Side-chain substitutions in a minibinder directed at a Cro/C1-type helix-turn-helix protein

The target was a Bacillales protein containing a Cro/C1-type helix-turn-helix DNA-binding domain; the sequence used may represent only one domain of it. The site was a largely hydrophobic surface formed from strands, helices and loops, with exposed backbone groups and several charged side chains.

Target sequence: MVIRIKLKEILSNKGISQKELKKMIDKKYYNGEDKFRTATISEIYNNQRKSINKNHLEMIYNTLELKSMDELIEVIEE

Starting binder, a helical design of 73 residues: SAYERAERKVERIFDQAFSLFDDPDEAIKELLKEAILRLAERRRSIPAFRTAEGRRRFADRMMGKLRRRAAAQ

In silico complex, binder last:
Amino acid sequence: MVIRIKLKEILSNKGISQKELKKMIDKKYYNGEDKFRTATISEIYNNQRKSINKNHLEMIYNTLELKSMDELIEVIEE
Amino acid sequence: SAYERAERKVERIFDQAFSLFDDPDEAIKELLKEAILRLAERRRSIPAFRTAEGRRRFADRMMGKLRRRAAAQ
């Protein structure tokens, strides 16, 4: 069993690109400055991370205005 | 044993959950409980998992471990 992050599905359903998400995060948390790393988004999007910084996940959650963590997360059998 | 292997699979998901979150909320806990029930349902050849009650007991016991671990944080 593994926890997976459903960021790809969420962005597809909302019509938001990874590039747009980065800009939205920079706007919300960094006064529009280019500070949130693109690599952080792509690694979460592709489930390439064994451990995810909880602050990064919260920033994505809040930026996308999700209502519960089960929209963002699923548990699957490998 | 197959039962012990099932326990270890659940314990690994708990490790991942605490790596990802400081304090899993009730929605995350319910998501984990549902996943444990699915794991047990797929393993009905294990005697403890043959009945719905046996699978519920397993899930409740594993969730008890999770809650004790969260309280120790």

None of the binders was made or assayed, and all structures and effects on binding are computed predictions. Each mutant was compared with the reference, the best design up to that point, and its substitutions were carried forward only if it became the new reference.

In the starting model, Ile13, Gln16 and Leu20 of the binder's first helix gathered around target Ile3. In the following loop, Phe21 lay against target Leu57 and Ile73, and Asp22 paired with target Lys54. The second helix covered target Met69, Asp70, Val75 and Met1, while binder Arg42 and Arg43 formed salt bridges with target Glu77.

The first mutant, K9R with I13N and L31F, scored far below the reference. It could not be placed reliably on the target, so its contacts were unknown. Binder Ile13 had rested on target Met1, Val2, Ile3 and Val75, and a polar asparagine probably suited that patch poorly, although the other substitutions may have contributed.

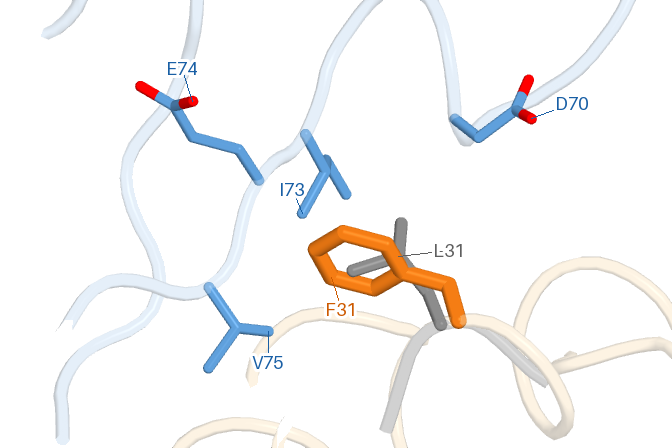
L31F overlaid on the reference pose, with the old side chain gray, the new one orange, and target Asp70, Ile73, Glu74 and Val75 blue. The close-ups each come from a single predicted structure, whose polar contacts are dashed; only those that persist from model to model count as bonds in the text.

With I13Y, I28T and L31E, predicted affinity fell sharply, and no dependable complex emerged. Tyrosine may have been too bulky for position 13, threonine offered target Met69 less nonpolar surface, and glutamate would have brought a like charge toward target Asp70.

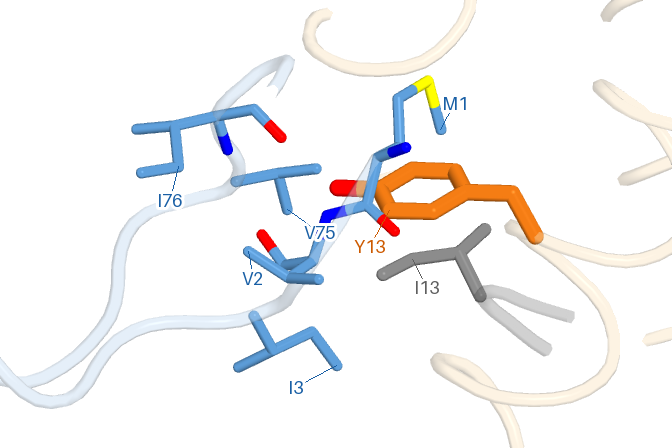
I13Y overlaid on the reference pose near target Met1, Val2, Ile3 and Val75.

The combination of L20Q, L31V and R43H was predicted to bind worse. Its position on the target was uncertain. In the reference, binder Leu20 had contacted target Ile3 and Ile52, Leu31 had touched target Asp70, and Arg43 had paired with target Glu77, so both packing and charge pairing may have suffered.

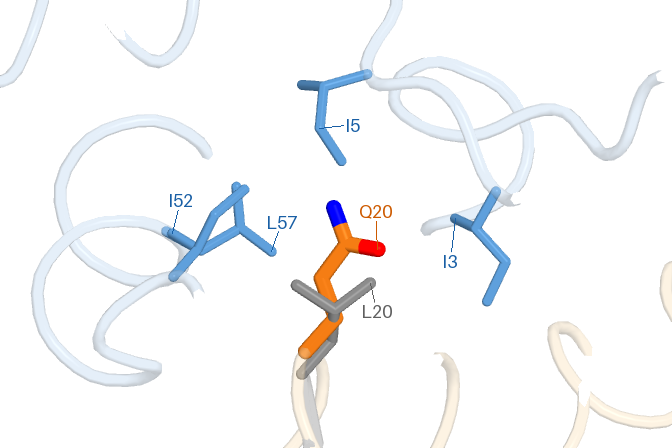
L20Q overlaid on the reference pose among target Ile3, Ile5, Ile52 and Leu57.

L31F, L39E and R43Y together left predicted affinity about the same. Binder Phe31 reached beyond target Asp70 to Met69, Ile73, Glu74 and Val75. However, binder Glu39, still against target Met1, sat near the like charge of target Glu77, and Tyr43 made no lasting contact. Binder Arg38 also lost its hydrogen bond to the backbone of target Val75. Gains and losses may have cancelled.

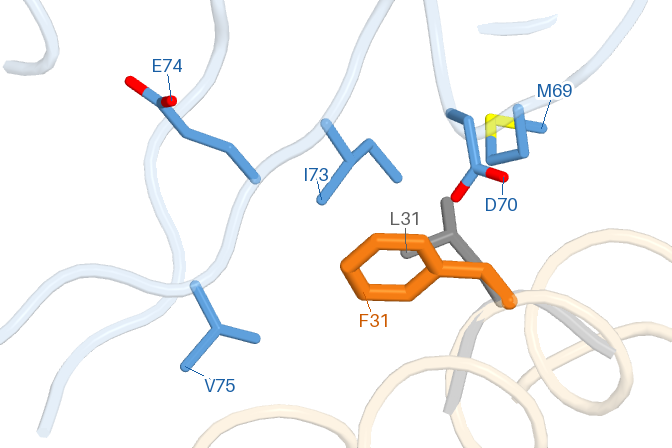
L31F beside target Met69, Asp70, Ile73 and Val75, with the old binder overlaid on the new pose.

The predicted effect of D22L, A35I and R38Y was strongly negative, and the binding mode was unresolved. The substitutions removed the side chains that had paired with target Lys54 and bonded to the backbone of target Val75. They also put a branched residue where a small alanine had fitted against that valine, possibly crowding it.

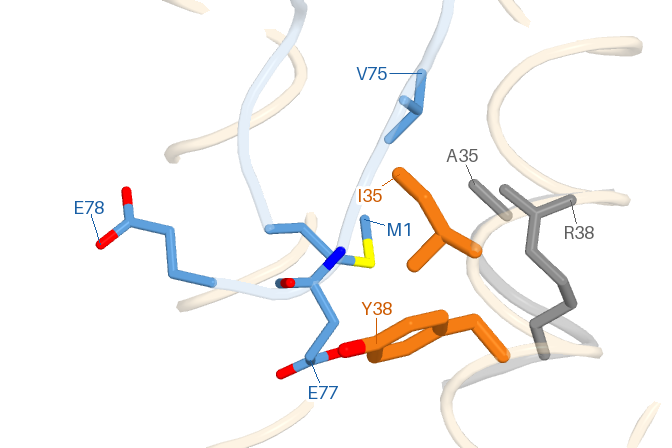
A35I and R38Y overlaid on the reference pose near target Met1, Val75 and Glu77.

L20Q alone made the modelled interaction much weaker. Although it yielded no trustworthy structure, this mutant isolated the importance of binder Leu20. Its partners, target Ile3 and Ile52, have purely hydrocarbon side chains, and an amide placed against them would probably lose water without adequate compensation.

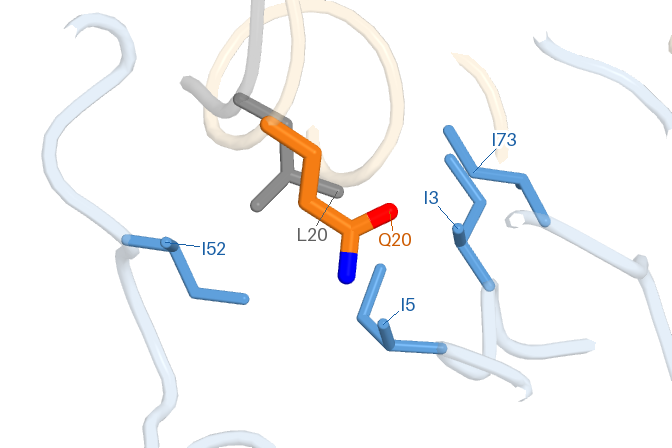
L20Q overlaid on the reference pose among target Ile3, Ile5, Ile52 and Ile73.

A mutant carrying I13W, F21N and L39F was predicted to bind far worse and had no well-defined placement. Asparagine removed the ring that had covered target Leu57 and Ile73, while tryptophan may have overfilled the space by target Ile3 and Val75. The separate effects could not be distinguished.

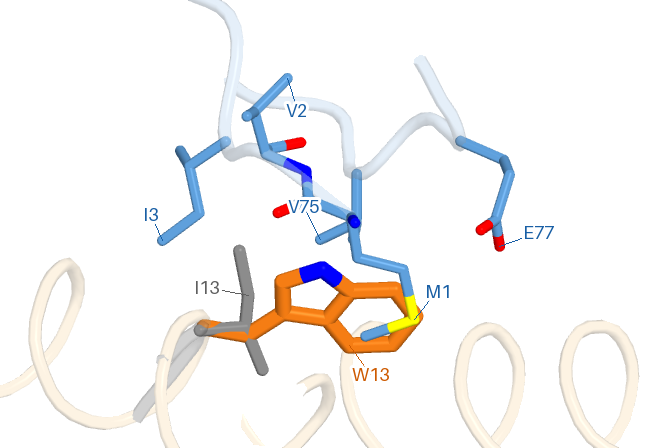
I13W overlaid on the reference pose near target Met1, Val2, Ile3 and Val75.

R42N scored about level with the reference. Binder Arg42 had lain against target Glu77 in a salt bridge, whereas asparagine only grazed it. That bridge therefore appeared dispensable, perhaps because binder Arg43 could pair with the same glutamate.

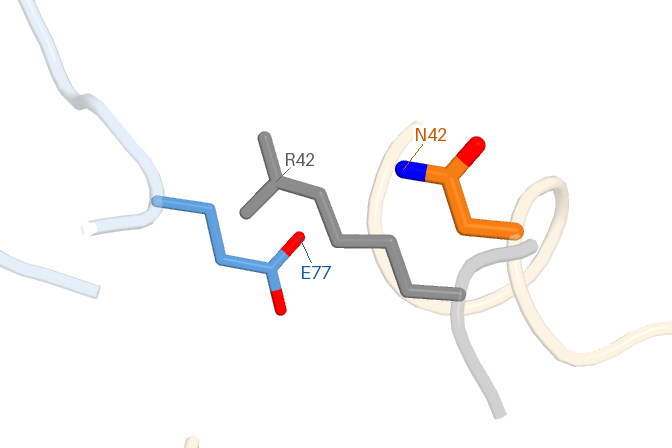
R42N beside target Glu77.

Predicted affinity dropped steeply with Q16V, S19A and I28D, and the new contacts could not be assigned. Valine cannot reproduce the side-chain hydrogen bond from binder Gln16 to the backbone of target Ile3, and aspartate would have set a charge against target Met69. Either seemed a likelier cause than the loss of binder Ser19, which had hardly reached the target.

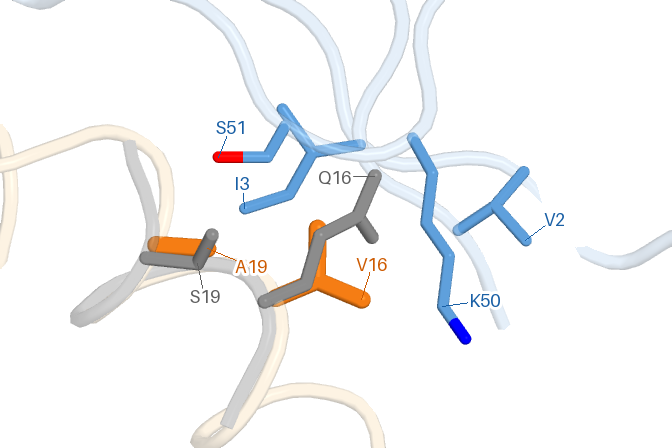
Q16V and S19A overlaid on the reference pose near target Val2, Ile3, Lys50 and Ser51.

With I13L alone, predicted affinity rose greatly. Leucine kept the contacts with target Met1, Ile3 and Val75 and gave up Val2, while binder Leu31 gained contact with target Met69. These small changes did not readily explain so large an effect; moving the branch point away from the backbone may have let the helices settle more comfortably. This mutant became the reference.

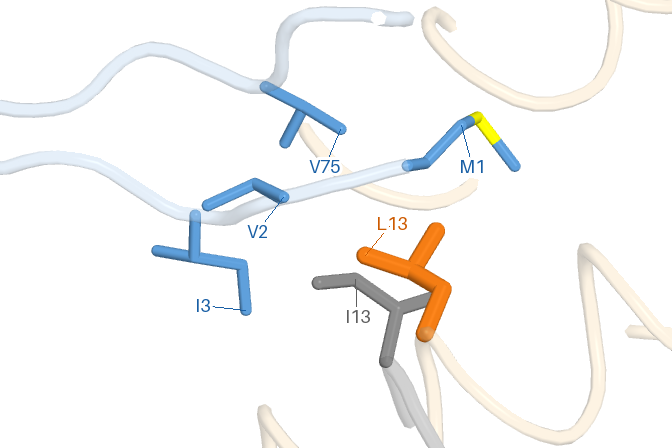
I13L among target Met1, Val2, Ile3 and Val75.

On that background, F21Y, L31V and R42Y had a large negative predicted effect, with no reliable complex to inspect. Binder Phe21 had sat among target Ile3, Leu57 and Ile73, where a tyrosine hydroxyl might have lacked room or a polar partner. The earlier tolerance of R42N made the loss of the arginine a less persuasive explanation.

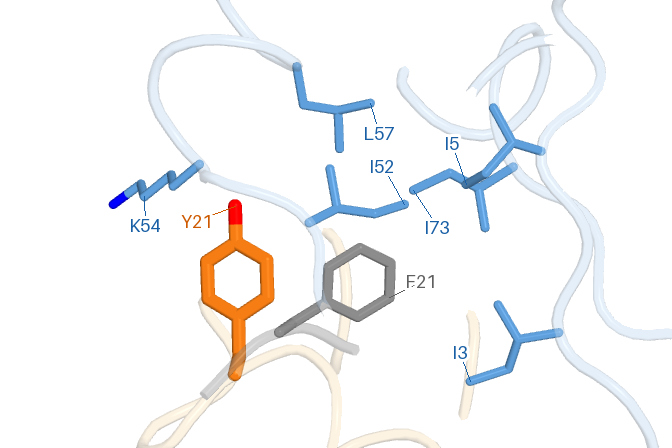
F21Y overlaid on the reference pose among target Ile3, Ile52, Leu57 and Ile73.

The mutant with Q16A, R43H and A70R scored far below the reference. Binder Ala16 lost the hydrogen bond to target Ile3 and scarcely reached that residue, His43 no longer engaged target Glu77, and position 70 remained out of steady contact. The backbone hydrogen bond between binder Leu20 and target Ile52 also disappeared, as did some packing by binder Phe21 and Leu31, suggesting a general loosening.

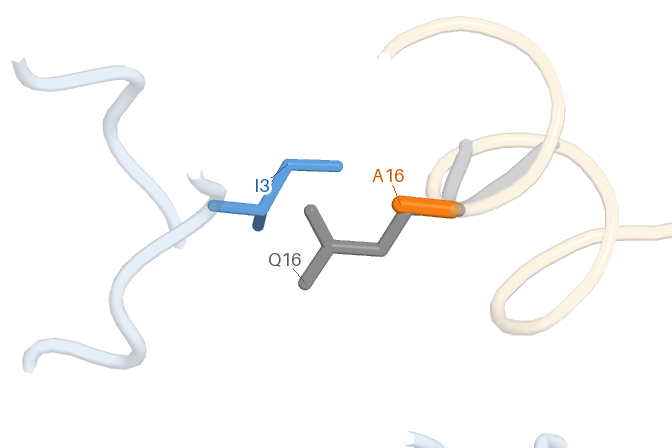
Q16A beside target Ile3, with the old binder overlaid on the new pose.

F18L with A27E weakened the modelled interaction. Neither position had much direct contact: binder residue 18 had none that persisted, and residue 27 only brushed target Met69, adding Ser68 as glutamate. Yet hydrogen bonds to the backbone of target Lys50 and Ile52 were lost, and binder Phe21 left target Ile3, so the effect was probably indirect.

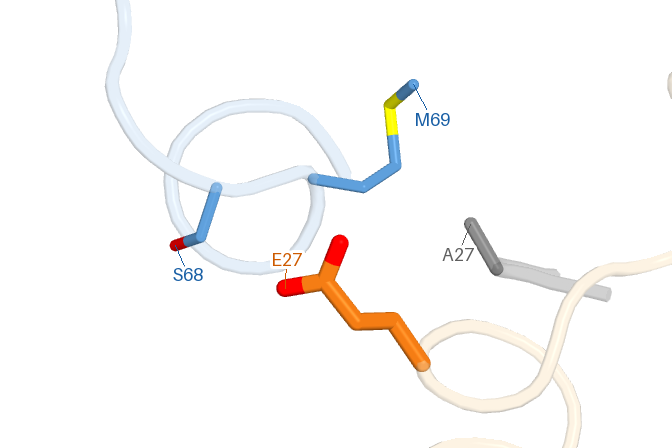
A27E near target Ser68 and Met69.

The combination of S19E, L31V and E34R was predicted to bind better. Binder Arg34 formed a salt bridge with target Asp70, where glutamate had made no stable contact. Binder Glu19 lay against target Lys50 in place of serine's hydrogen bond to its backbone. The smaller Val31 released target Ile73, which binder Ile28 took up, and binder Phe21 and Ala27 gained target Ile5 and Met69, respectively. The charge reversal was a plausible contributor but was not isolated. All three substitutions entered the reference.

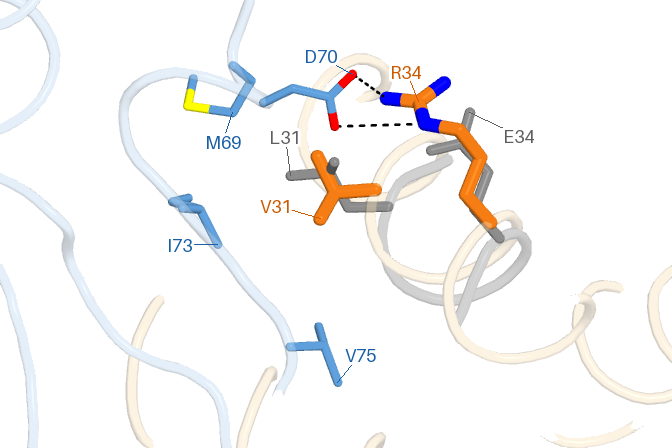
L31V and E34R facing target Met69, Asp70, Ile73 and Val75.

After Q16A, L20Q and A27E, the modelled interaction became much weaker. Binder Ala16 again lacked the hydrogen bond to target Ile3. Binder Gln20 retained its packing and backbone bond with target Ile52 but lost target Ile3 and Ser51, while Glu27 stayed against target Met69. A new salt bridge from binder Asp23 to target Lys54 evidently did not compensate.

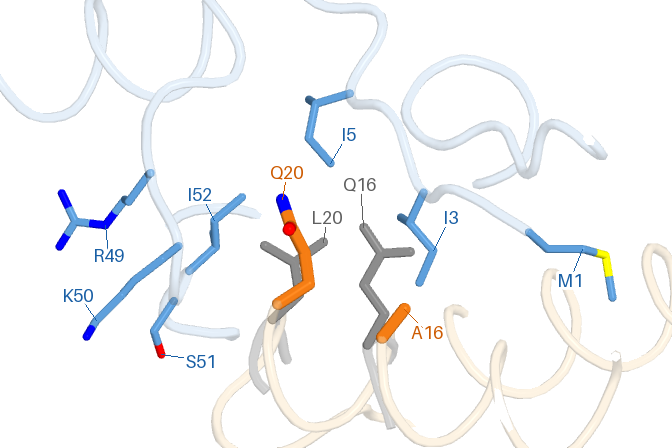
L20Q and Q16A near target Met1, Ile3, Ser51 and Ile52.

Predicted affinity fell with Q16I and A35V. Binder Ile16 made nonpolar contact with target Met1 and Ile3 but lacked glutamine's hydrogen bond. Binder Val35 still met target Val75, while binder Leu39 lost target Met1. Packing at position 16 may have been a poor replacement for the bond, although added bulk at 35 could also have been responsible.

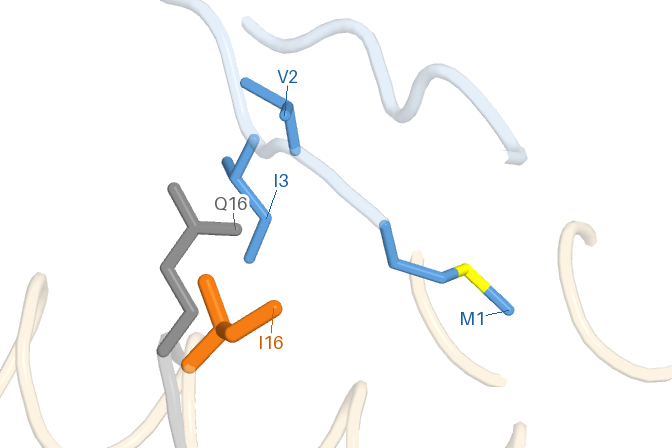
Q16I beside target Met1, Val2 and Ile3.

For D25S with L39F, the predicted effect was positive. Binder Phe39 lay on target Met1 as leucine had, and Ser25 came just within reach of target Lys54 and Met69. Elsewhere, binder Gln16 gained a hydrogen bond to the backbone of target Met1, and binder Glu19 gained a salt bridge with target Lys50 and a backbone bond with target Ser51. Some packing was lost at binder positions 16, 20 and 21, suggesting a small shift that favored polar contacts. The pair was carried into the reference, its individual effects unresolved.

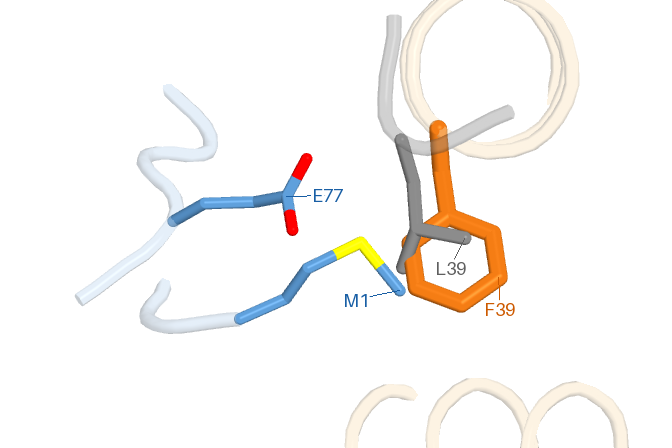
L39F near target Met1 and Glu77.

L20Y, F21L and A35I together scored far below this reference, and the mutant's placement was unreliable. Binder Leu20 and Phe21 had jointly covered target Ile3, Ile5, Ile52, Leu57 and Ile73. Enlarging one and shrinking the other probably spoiled that fit, and isoleucine at 35 may have crowded target Val75.

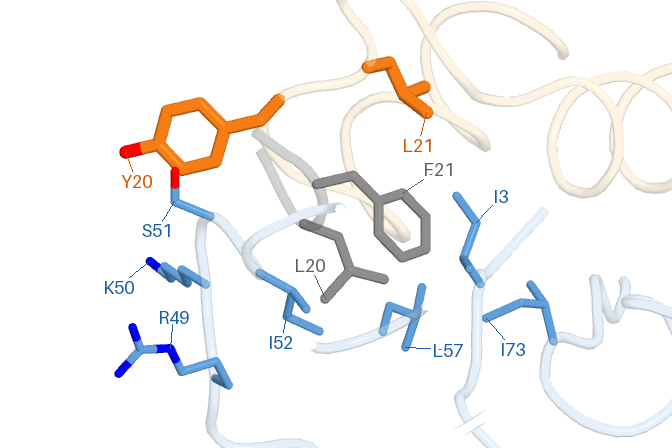
L20Y and F21L overlaid on the reference pose among target Ile3, Ile52, Leu57 and Ile73.

E19Y left the modelled interaction essentially unchanged and was not retained. Tyrosine preserved the packing against target Lys50 and the backbone bond with target Ser51 but lost the salt bridge, suggesting that a negative charge was not required here.

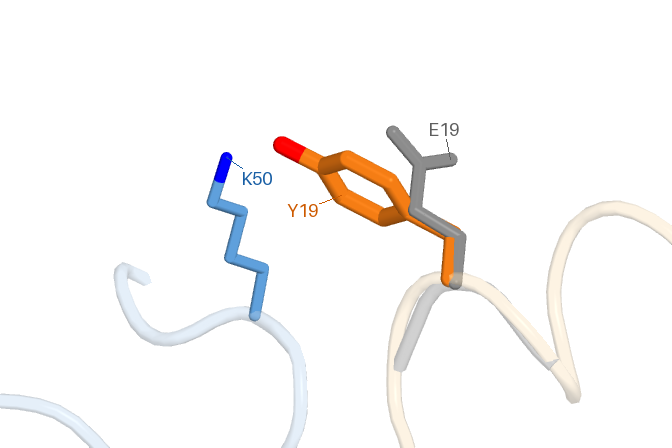
E19Y beside target Lys50.

The best design overall thus carried I13L, S19E, D25S, L31V, E34R and L39F. It was predicted to bind far better than the starting binder, and its interface was modelled with confidence.

Final sequence: SAYERAERKVERLFDQAFELFDDPSEAIKEVLKRAILRFAERRRSIPAFRTAEGRRRFADRMMGKLRRRAAAQ

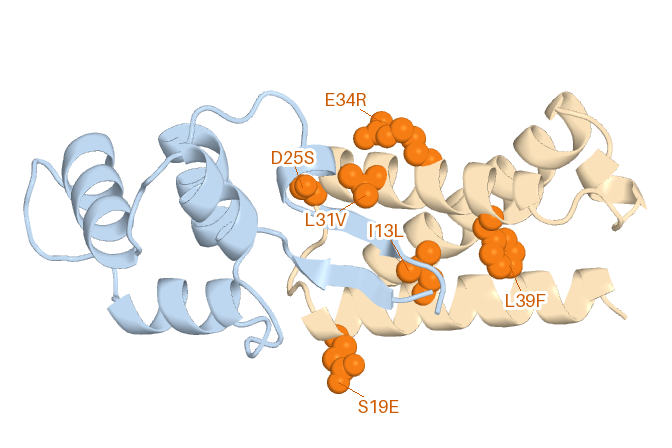
The final complex, with the target pale blue, the binder pale orange, and side chains that differ from the start as orange spheres.

Taken together, the predictions favored a closely fitted hydrophobic center, with binder Leu13 on target Met1, Ile3 and Val75, and binder Leu20 and Phe21 on the patch around target Ile3, Ile52 and Ile73. Single substitutions supported both leucines, whereas the case for Phe21 rested on combined mutants. The favored designs also bonded to the target's backbone, through binder Gln16 to target Met1 and Ile3, and through the binder's main chain at 19, 20 and 22 to target Ser51 and Ile52. Along the second helix, the best model placed small or aliphatic residues at 27, 28 and 31 over target Met69, alanine at 35 against target Val75, and phenylalanine at 39 on target Met1.

Complementary charges completed the predicted interface: binder Arg34 with target Asp70, binder Glu19 and Asp23 with target Lys50 and Lys54, and binder Arg42 and Arg43 with target Glu77. Those at 19 and 42 were individually replaceable. The predictions argued most directly against glutamine at 20. With the lesser certainty of combined substitutions, they also disfavored polar or large aromatic residues at 13, replacement of Gln16 or Phe21, acidic residues at 27 or 28, and added bulk at 35.